Engineer: A phenylalanine on one of the target's helices stands out at this site, beside a run of strand. The target is the energy transducer TonB from an unclassified Hymenobacter, possibly just one domain, and the binder is a nanobody.

Target sequence: MVKPDEPARPVGGTEAFFAWIQENQKYPALARQRKVEGRVMMEFIVEKDGSLVEPKVIKRLGSGLDEEALRLIKAAPKWTPARYKGQPMKQKMVLPVVFQL

Starting nanobody: QVQLQESGGGLVQAGGSLRLSCTASGRTSGIDQMGWFRQAPGKEREFVATVLFVLGLTDYADSVKGRFTISRDNAKNTVYLQMNSLKPEDTAVYYCAAGEVVFSPDEEYYDYWGQGTQVTVSS

Predicted structure:
């Protein structure tokens, strides 16, 4: 598999992306009641057009948080796609979705 | 281009401590994570620890949890690996690595690598 020479990046940088995640998360009632906090590790593909597709939970937290992490990735703004020699390409990304009360 | 310079390796008795450091220079503005990998003689290189800059999140290999701590000094573009309770099994060349827009133990997500620093733990 060819490694990109320009990695995929969120528009506005990683700081904007994680701020968006924090501002838009809807803490599940069960998780809030049980005071469950932590991070859900997500895998997804940034497509050639920048869309985030095929989200997967690779490290679960439970109590509805995994489902909320999936929703957030599906709702997230497009990224700038990865490139190799000027051509856009897919890139797999692994990132946490952080839940904190 | 990013260049990584490790320091702090050496010889230490089992149970002892060492602190490794890695300083990034060059075009560092795109680096979002820095971490450590190690390679023992005759073994494949393995993940040790990483820190995601924007959130300060850390991750560790199971074999070092509770003994090693990764930290960062943003002002100096430097990450540290504090290694406590060292064991002979920790003997390896330790490599600093840096990547963009990933928080992962997989070395494929690290674009820049240091030359490595030797850590030897005698019994």
């Amino acid at each position: 598999m060819v490694k990109p020479d320009e990695p995929a990046r969120p528009v506005g940088g990683t700081e904007a992306f994680f701020a968006w995640i924090q501002e838009n998360q809807k803490y599940p009632a069960l998780a809030r009641q049980r005071k469950v906090e932590g991070r859900v590790m997500m895998e997804f593909i940034v497509e050639k057009d920048g869309s985030l597709v095929e989200p997967k939970v690779i490290k679960r937290l439970g109590s509805g948080l995994d489902e909320e992490a999936l929703r957030l990735i599906k709702a997230a703004p497009k990224w700038t796609p990865a490139r190799y020699k000027g051509q856009p390409m897919k890139q797999k990304m692994v990132l946490p979705v952080v839940f904190q009360l | 281009q990013v260049q990584l310079q490790e320091s702090g390796g050496g010889l230490v008795q089992a149970g002892g401590s060492l602190r490794l450091s890695c300083t990034a220079s060059g075009r560092t503005s795109g680096i979002d994570q820095m971490g450590w990998f190690r390679q023992a003689p005759g073994k494949e290189r393995e993940f040790v620890a990483t820190v995601l800059f924007v959130l300060g999140l850390t991750d560790y290999a199971d074999s070092v949890k509770g003994r090693f701590t990764i930290s960062r000094d943003n002002a100096k573009n430097t990450v540290y690996l504090q290694m406590n309770s060292l064991k002979p099994e920790d003997t390896a060349v330790y490599y600093c690595a840096a990547g963009e827009v990933v928080f992962s133990p997989d070395e494929e997500y690290y674009d820049y690598w240091g030359q490595g620093t030797q850590v030897t733990v005698s019994s």

How do they meet?

Analyst: That phenylalanine, F18, lies against the binder's CDR2, while CDR3 runs along the target strand around V94. Numbering is sequential along each chain, not by an antibody scheme. All structures and binding changes here are computed, with nothing measured in a lab.

Engineer: The starting design is our incumbent, the one to beat. Take D to Y at position 32, in CDR1. The aspartate forms a salt bridge with the target's R9, and hydrogen-bonds to and rests against its T14. Is the swap beneficial, detrimental or neutral?

Analyst: Detrimental, by prediction. The variant has no reliable placement on the target. Tyrosine probably cannot replace a compact, charged partner for those polar residues.

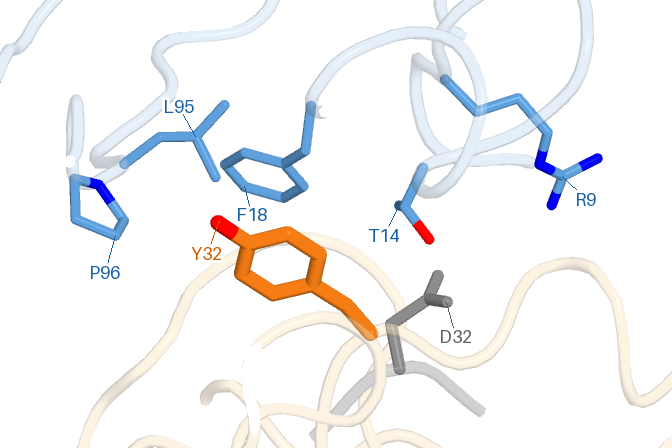
D to Y at position 32 near the target's R9, T14 and F18, with the old side chain gray, the new one orange and target residues blue. In every panel, a dashed line is a polar contact in that particular model; only those that persist from model to model count as bonds in the text.

Engineer: In CDR2, L57 sits against the target's P96. Does L to P at position 57 weaken or strengthen the association?

Analyst: It is predicted to weaken it, and the docking becomes uncertain. Proline has less reach and constrains the backbone, either of which could spoil that contact.

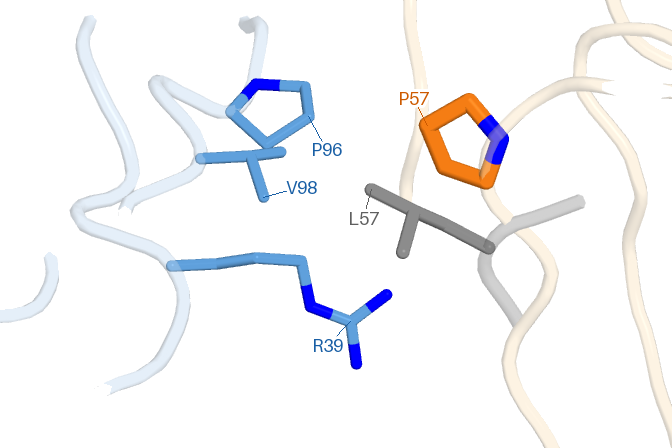
L to P at position 57, with the target's R39, P96 and V98.

Engineer: Is L to Q at position 57, facing the same target proline, a stronger binder?

Analyst: No, weaker as modelled, again without a dependable pose. Glutamine has the reach but is polar, so both results suggest a preference for leucine's nonpolar branch.

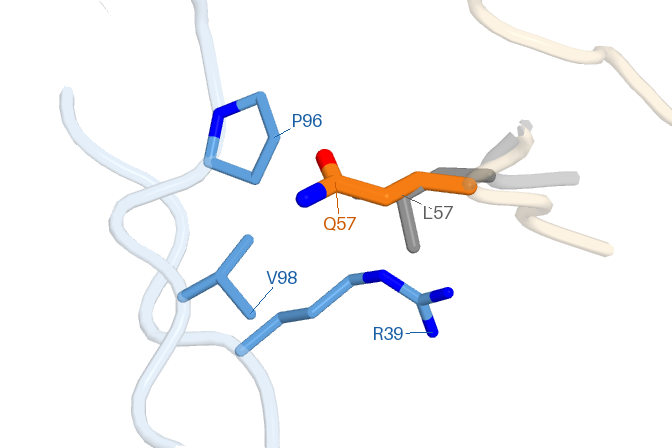
L to Q at position 57, beside the target's R39, P96 and V98.

Engineer: V101 in CDR3 nestles among the target's R9, T14, W79 and M93. Does V to G at position 101 bring stronger binding?

Analyst: No, predicted binding weakens, and no trustworthy complex emerges. Removing the side chain likely leaves a hollow and loosens the loop.

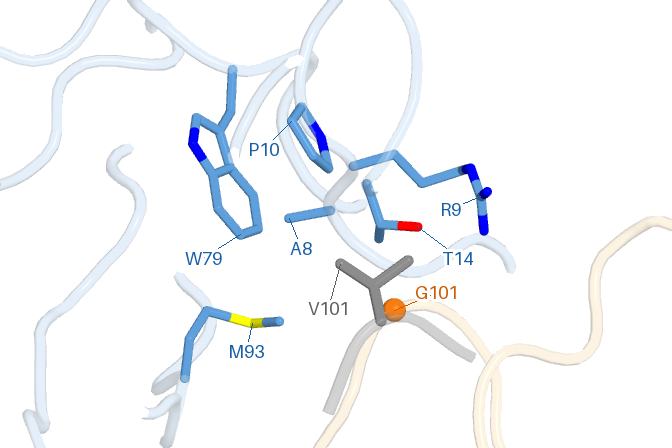
V to G at position 101, laid onto the earlier design's pose, among the target's R9, T14, W79 and M93.

Engineer: The binder's F103 lies against the target's R39, M41 and P96, with a backbone-to-backbone hydrogen bond to V94. How would you label F to L at position 103?

Analyst: Detrimental in the prediction, with the pose left in doubt. Leucine is still hydrophobic, but may be too small to cover what the flat ring covers.

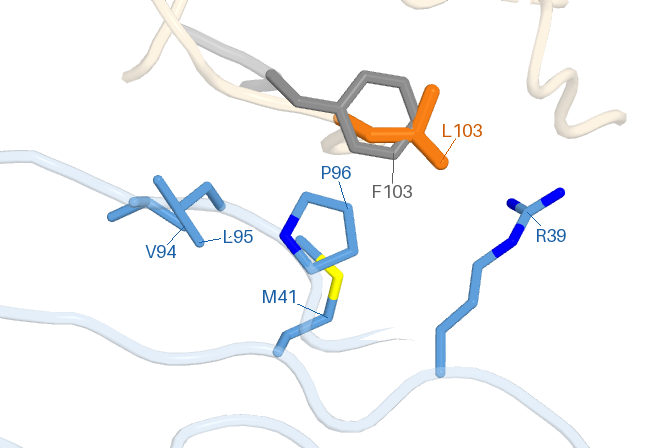
F to L at position 103, with the target's R39, M41, V94 and P96.

Engineer: The binder's V102 only grazes the target's M93, V94 and L95. Does V to Y at position 102 weaken or strengthen things?

Analyst: Neither, as computed. The tyrosine hydrogen-bonds to the target's Q91 and leans on M93. However, the binder's G30 loses its backbone hydrogen bond to R9, its L57 leaves P96, and its V101 leaves T14. Gains and losses may cancel, and the incumbent stays.

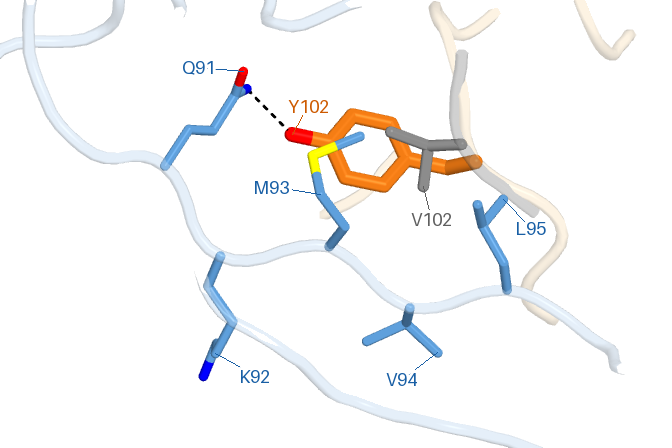
V to Y at position 102, along the target's Q91 through L95.

Engineer: L55 in CDR2 rests on the target's F18. Is L to F at position 55 a stronger binder?

Analyst: No, it is expected to be weaker, and its placement is unclear. Two aromatic rings can stack, but this one may not fit where leucine does.

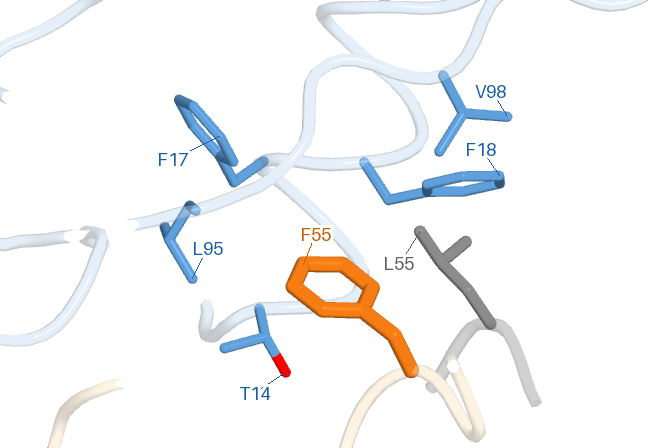
L to F at position 55, near the target's F17, F18 and V98.

Engineer: S104 in CDR3 just brushes the target's V94. Does S to H at position 104 give stronger binding?

Analyst: No, predicted binding about matches the incumbent, so the swap is not kept. Histidine settles against V94 while the binder's V101 loses touch with the target's T14, perhaps an even trade.

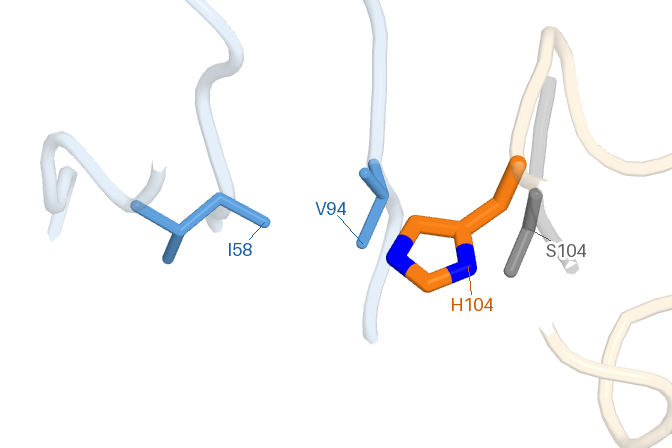
S to H at position 104, with the target's I58 and V94.

Engineer: Back to the binder's ring over the target's R39, M41 and P96. What label does F to I at position 103 get?

Analyst: Predicted detrimental, with no convincing pose. Like leucine, isoleucine lacks the broad aromatic face, so being hydrophobic seems insufficient here.

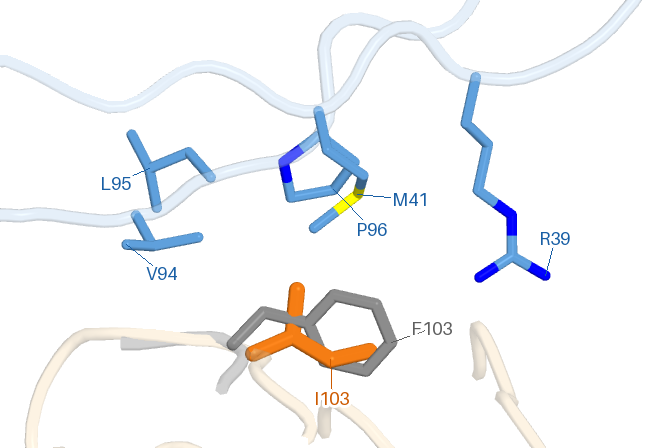
F to I at position 103, beside the target's R39, M41, V94 and P96.

Engineer: L52 in CDR2 touches both F18 and P96 on the target. Which way does L to G at position 52 move the association?

Analyst: Toward weaker predicted binding, with the docking unresolved. Glycine presumably removes a nonpolar bridge between the target's helix and strand.

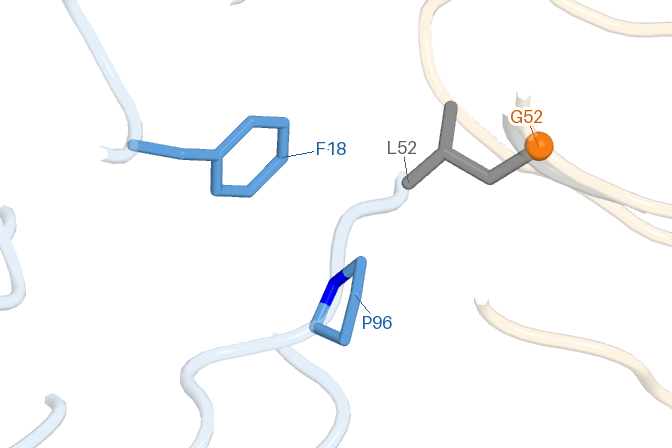
L to G at position 52, laid onto the earlier design's pose, with the target's F18 and P96.

Engineer: The binder's T58 makes a backbone hydrogen bond to the target's R39. Is T to Y at position 58 a stronger binder?

Analyst: No, weaker by prediction, and it finds no settled position. Tyrosine could in principle keep a backbone bond, so the contacts don't explain this.

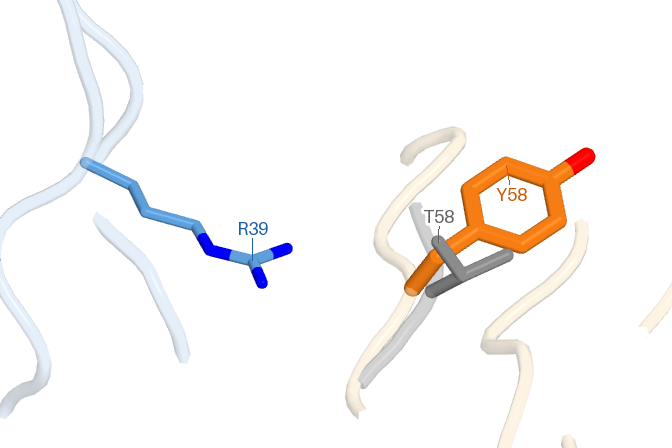
T to Y at position 58, laid onto the earlier design's pose, with the target's R39.

Engineer: Return to the binder's L55, on the target's F18. Does L to S at position 55 bring stronger binding?

Analyst: No, modelled binding weakens and the arrangement is uncertain. Serine is small and polar, and phenylalanine also lost ground, so a medium aliphatic side chain seems to fit best.

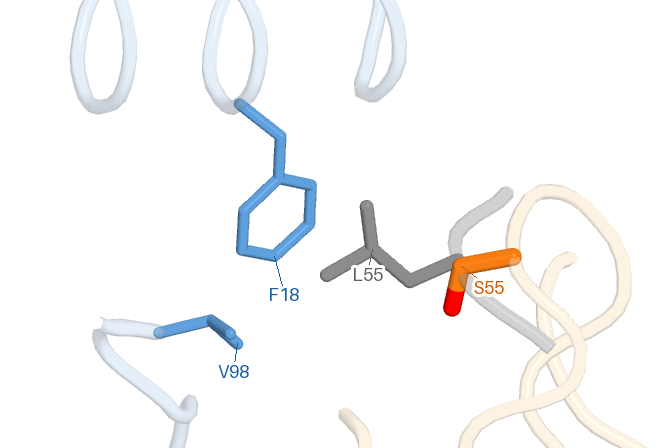
L to S at position 55, laid onto the earlier design's pose, near the target's F18 and V98.

Engineer: Now L to E at position 52, replacing the leucine against the target's F18 and P96. Beneficial, detrimental or neutral?

Analyst: Detrimental as computed, without a credible pose. Burying a carboxylate against two nonpolar rings would probably cost it water and offer no partner in return.

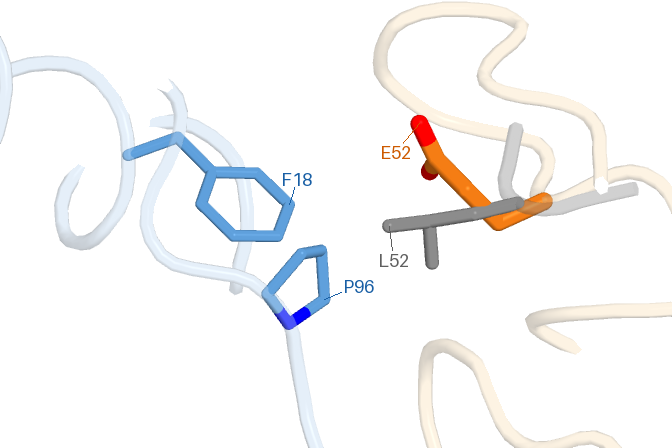
L to E at position 52, with the target's F18 and P96.

Engineer: E100 in CDR3 lies against the target's P7. Does E to Y at position 100 weaken or strengthen the association?

Analyst: It strengthens it greatly in the prediction, and this design becomes the incumbent. Y100 still contacts P7, and the binder's L57 now also reaches the target's R39. Aromatic rings often pack well on proline, so tyrosine plausibly suits this spot better than a charged group.

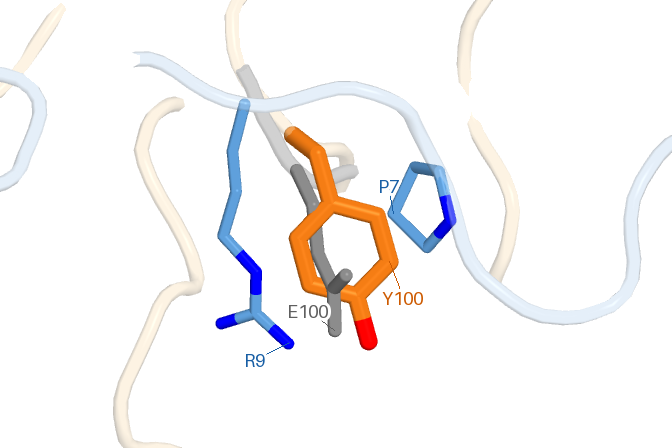
E to Y at position 100, with the target's P7 and R9.

Engineer: In this incumbent, the binder's L52 rests on the target's P96. Is L to K at position 52 a stronger binder?

Analyst: No, it is predicted to be far weaker, with no reliable docking. Both charges and glycine have now fallen short, which points to a need for nonpolar bulk.

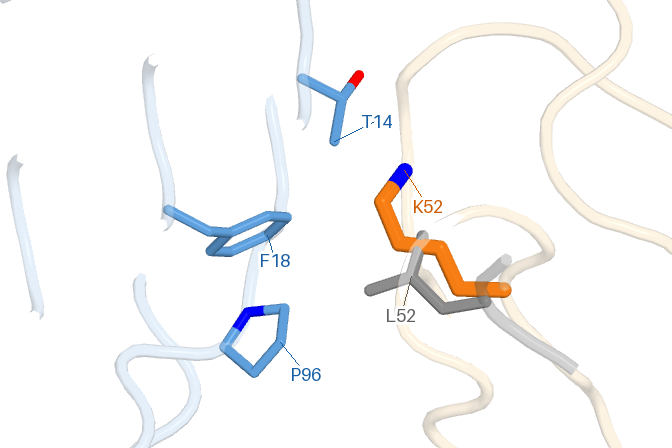
L to K at position 52, near the target's T14, F18 and P96.

Engineer: The binder's F103 still covers the target's R39, M41 and P96 and bonds to the V94 backbone. Does F to R at position 103 bring stronger binding?

Analyst: No, predicted binding weakens. The backbone bond survives, but the side-chain packing disappears, and the binder's L57 also comes off P96. Arginine likely suits this patch poorly, lacking the nonpolar ring and bringing positive charge near the target's R39.

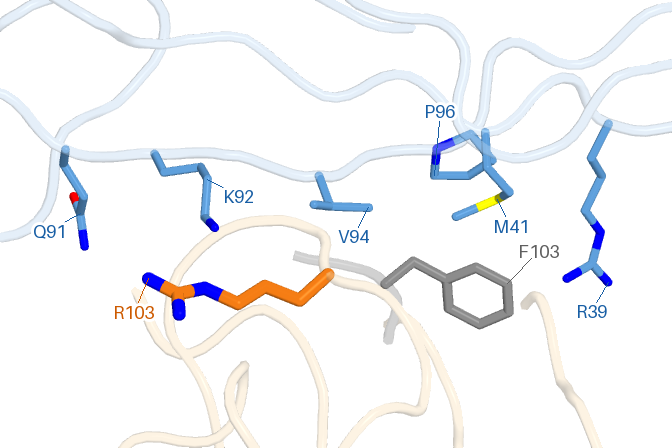
F to R at position 103, among the target's R39, M41, V94 and P96.

Engineer: The binder's V102 makes only glancing contact with the target's M93 and V94. Your label for V to S at position 102?

Analyst: Beneficial, by a large predicted margin, making a new incumbent that keeps Y100. Serine hydrogen-bonds to the target's V94 backbone, and the binder's S104 now packs against V94. A small polar residue probably lets the loop fasten closely to the strand, whereas tyrosine reached to Q91 instead.

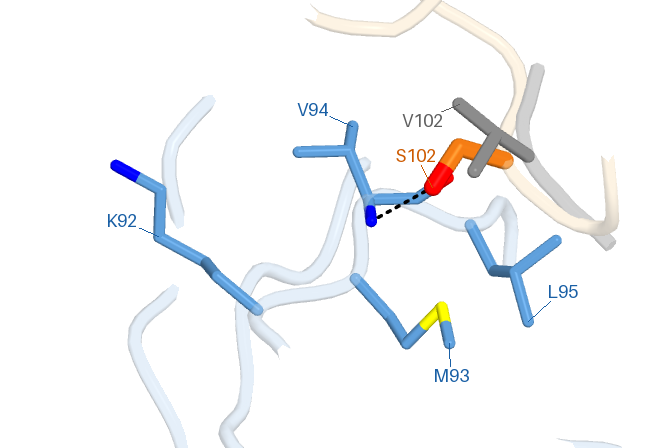
V to S at position 102, along the target's K92 through L95.

Engineer: From that serine, bonded to the target's V94 backbone, does S to P at position 102 weaken or strengthen the association?

Analyst: It weakens it sharply, as modelled. Proline merely skims the target's M93, V94 and L95, while the binder's V101 loses contact with R9 and its S104 with V94. Proline has neither a hydroxyl nor a backbone NH to donate, which likely explains the lost bond.

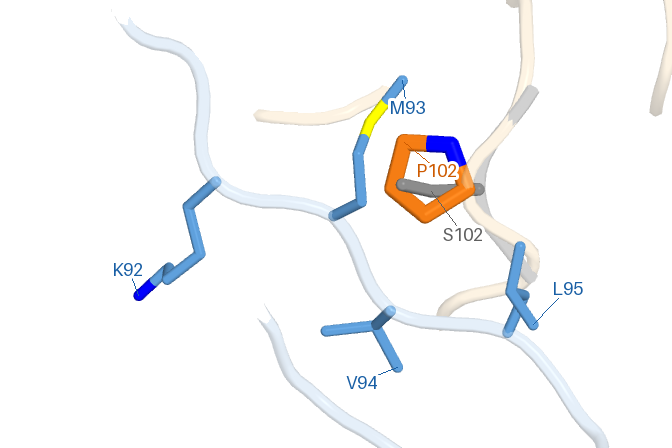
S to P at position 102, beside the target's K92 through L95.

Engineer: Q33 in CDR1 has no consistent contact with the target. Is Q to V at position 33 a stronger binder?

Analyst: Yes, stronger by prediction, and it becomes the incumbent. Valine has no consistent contact either, but the neighbouring D32 gains packing against the target's T14. The effect may be indirect, through the shape of the loop, though the contacts cannot establish that.

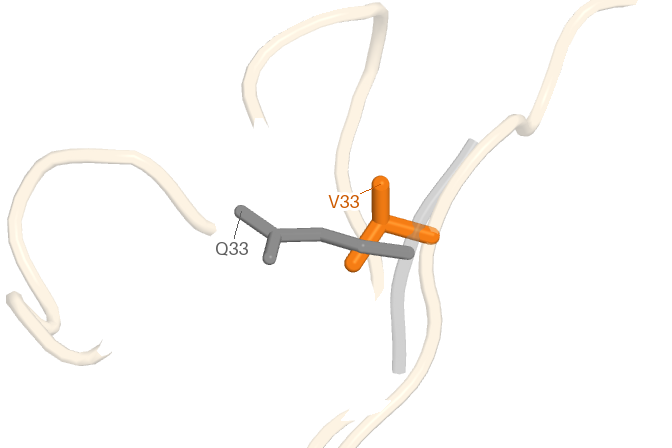
Q to V at position 33, with no target residue close enough to be drawn.

Engineer: Which design is best overall?

Analyst: That one, carrying Q to V at position 33, E to Y at position 100 and V to S at position 102. It is predicted to bind far better than the start, with a confidently modelled interface.

Final nanobody: QVQLQESGGGLVQAGGSLRLSCTASGRTSGIDVMGWFRQAPGKEREFVATVLFVLGLTDYADSVKGRFTISRDNAKNTVYLQMNSLKPEDTAVYYCAAGYVSFSPDEEYYDYWGQGTQVTVSS

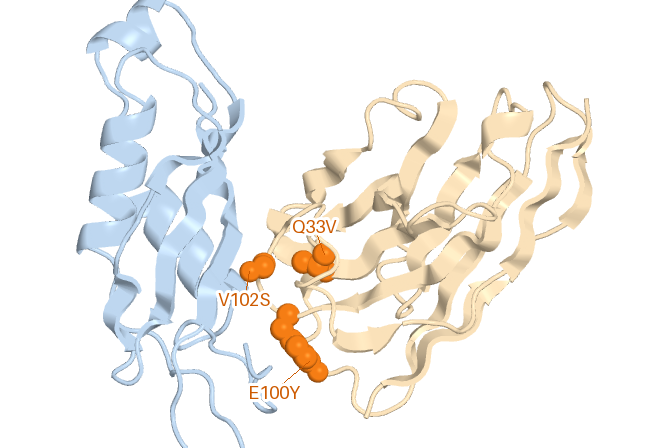
The whole final complex, with the target pale blue, the binder pale orange and the side chains that differ from the start as orange spheres.

Engineer: So what does this target want from a binder?

Analyst: The predictions favor aliphatic side chains over the target's F18 and P96, supplied by the binder's L52, L55 and L57. In CDR3, they favor tyrosine at 100 against the target's P7, valine at 101 beside its W79 and M93, serine at 102 bonding to its V94 backbone, and phenylalanine at 103 over its M41 and P96.

Around that core, they favor keeping the binder's D32 against the target's T14 and its T58 by R39, with valine at 33. The binder's V54 on the helix, Y109 on the strand and D111, salt-bridged to the target's K3, also make contacts but were never varied.

They disfavor charge at 52 or 103, glycine at 52 or 101, proline at 57 or 102, and tyrosine at 32 or 58. They also go against polar replacements at 55 or 57, an aromatic ring at 55, and a smaller aliphatic side chain at 103.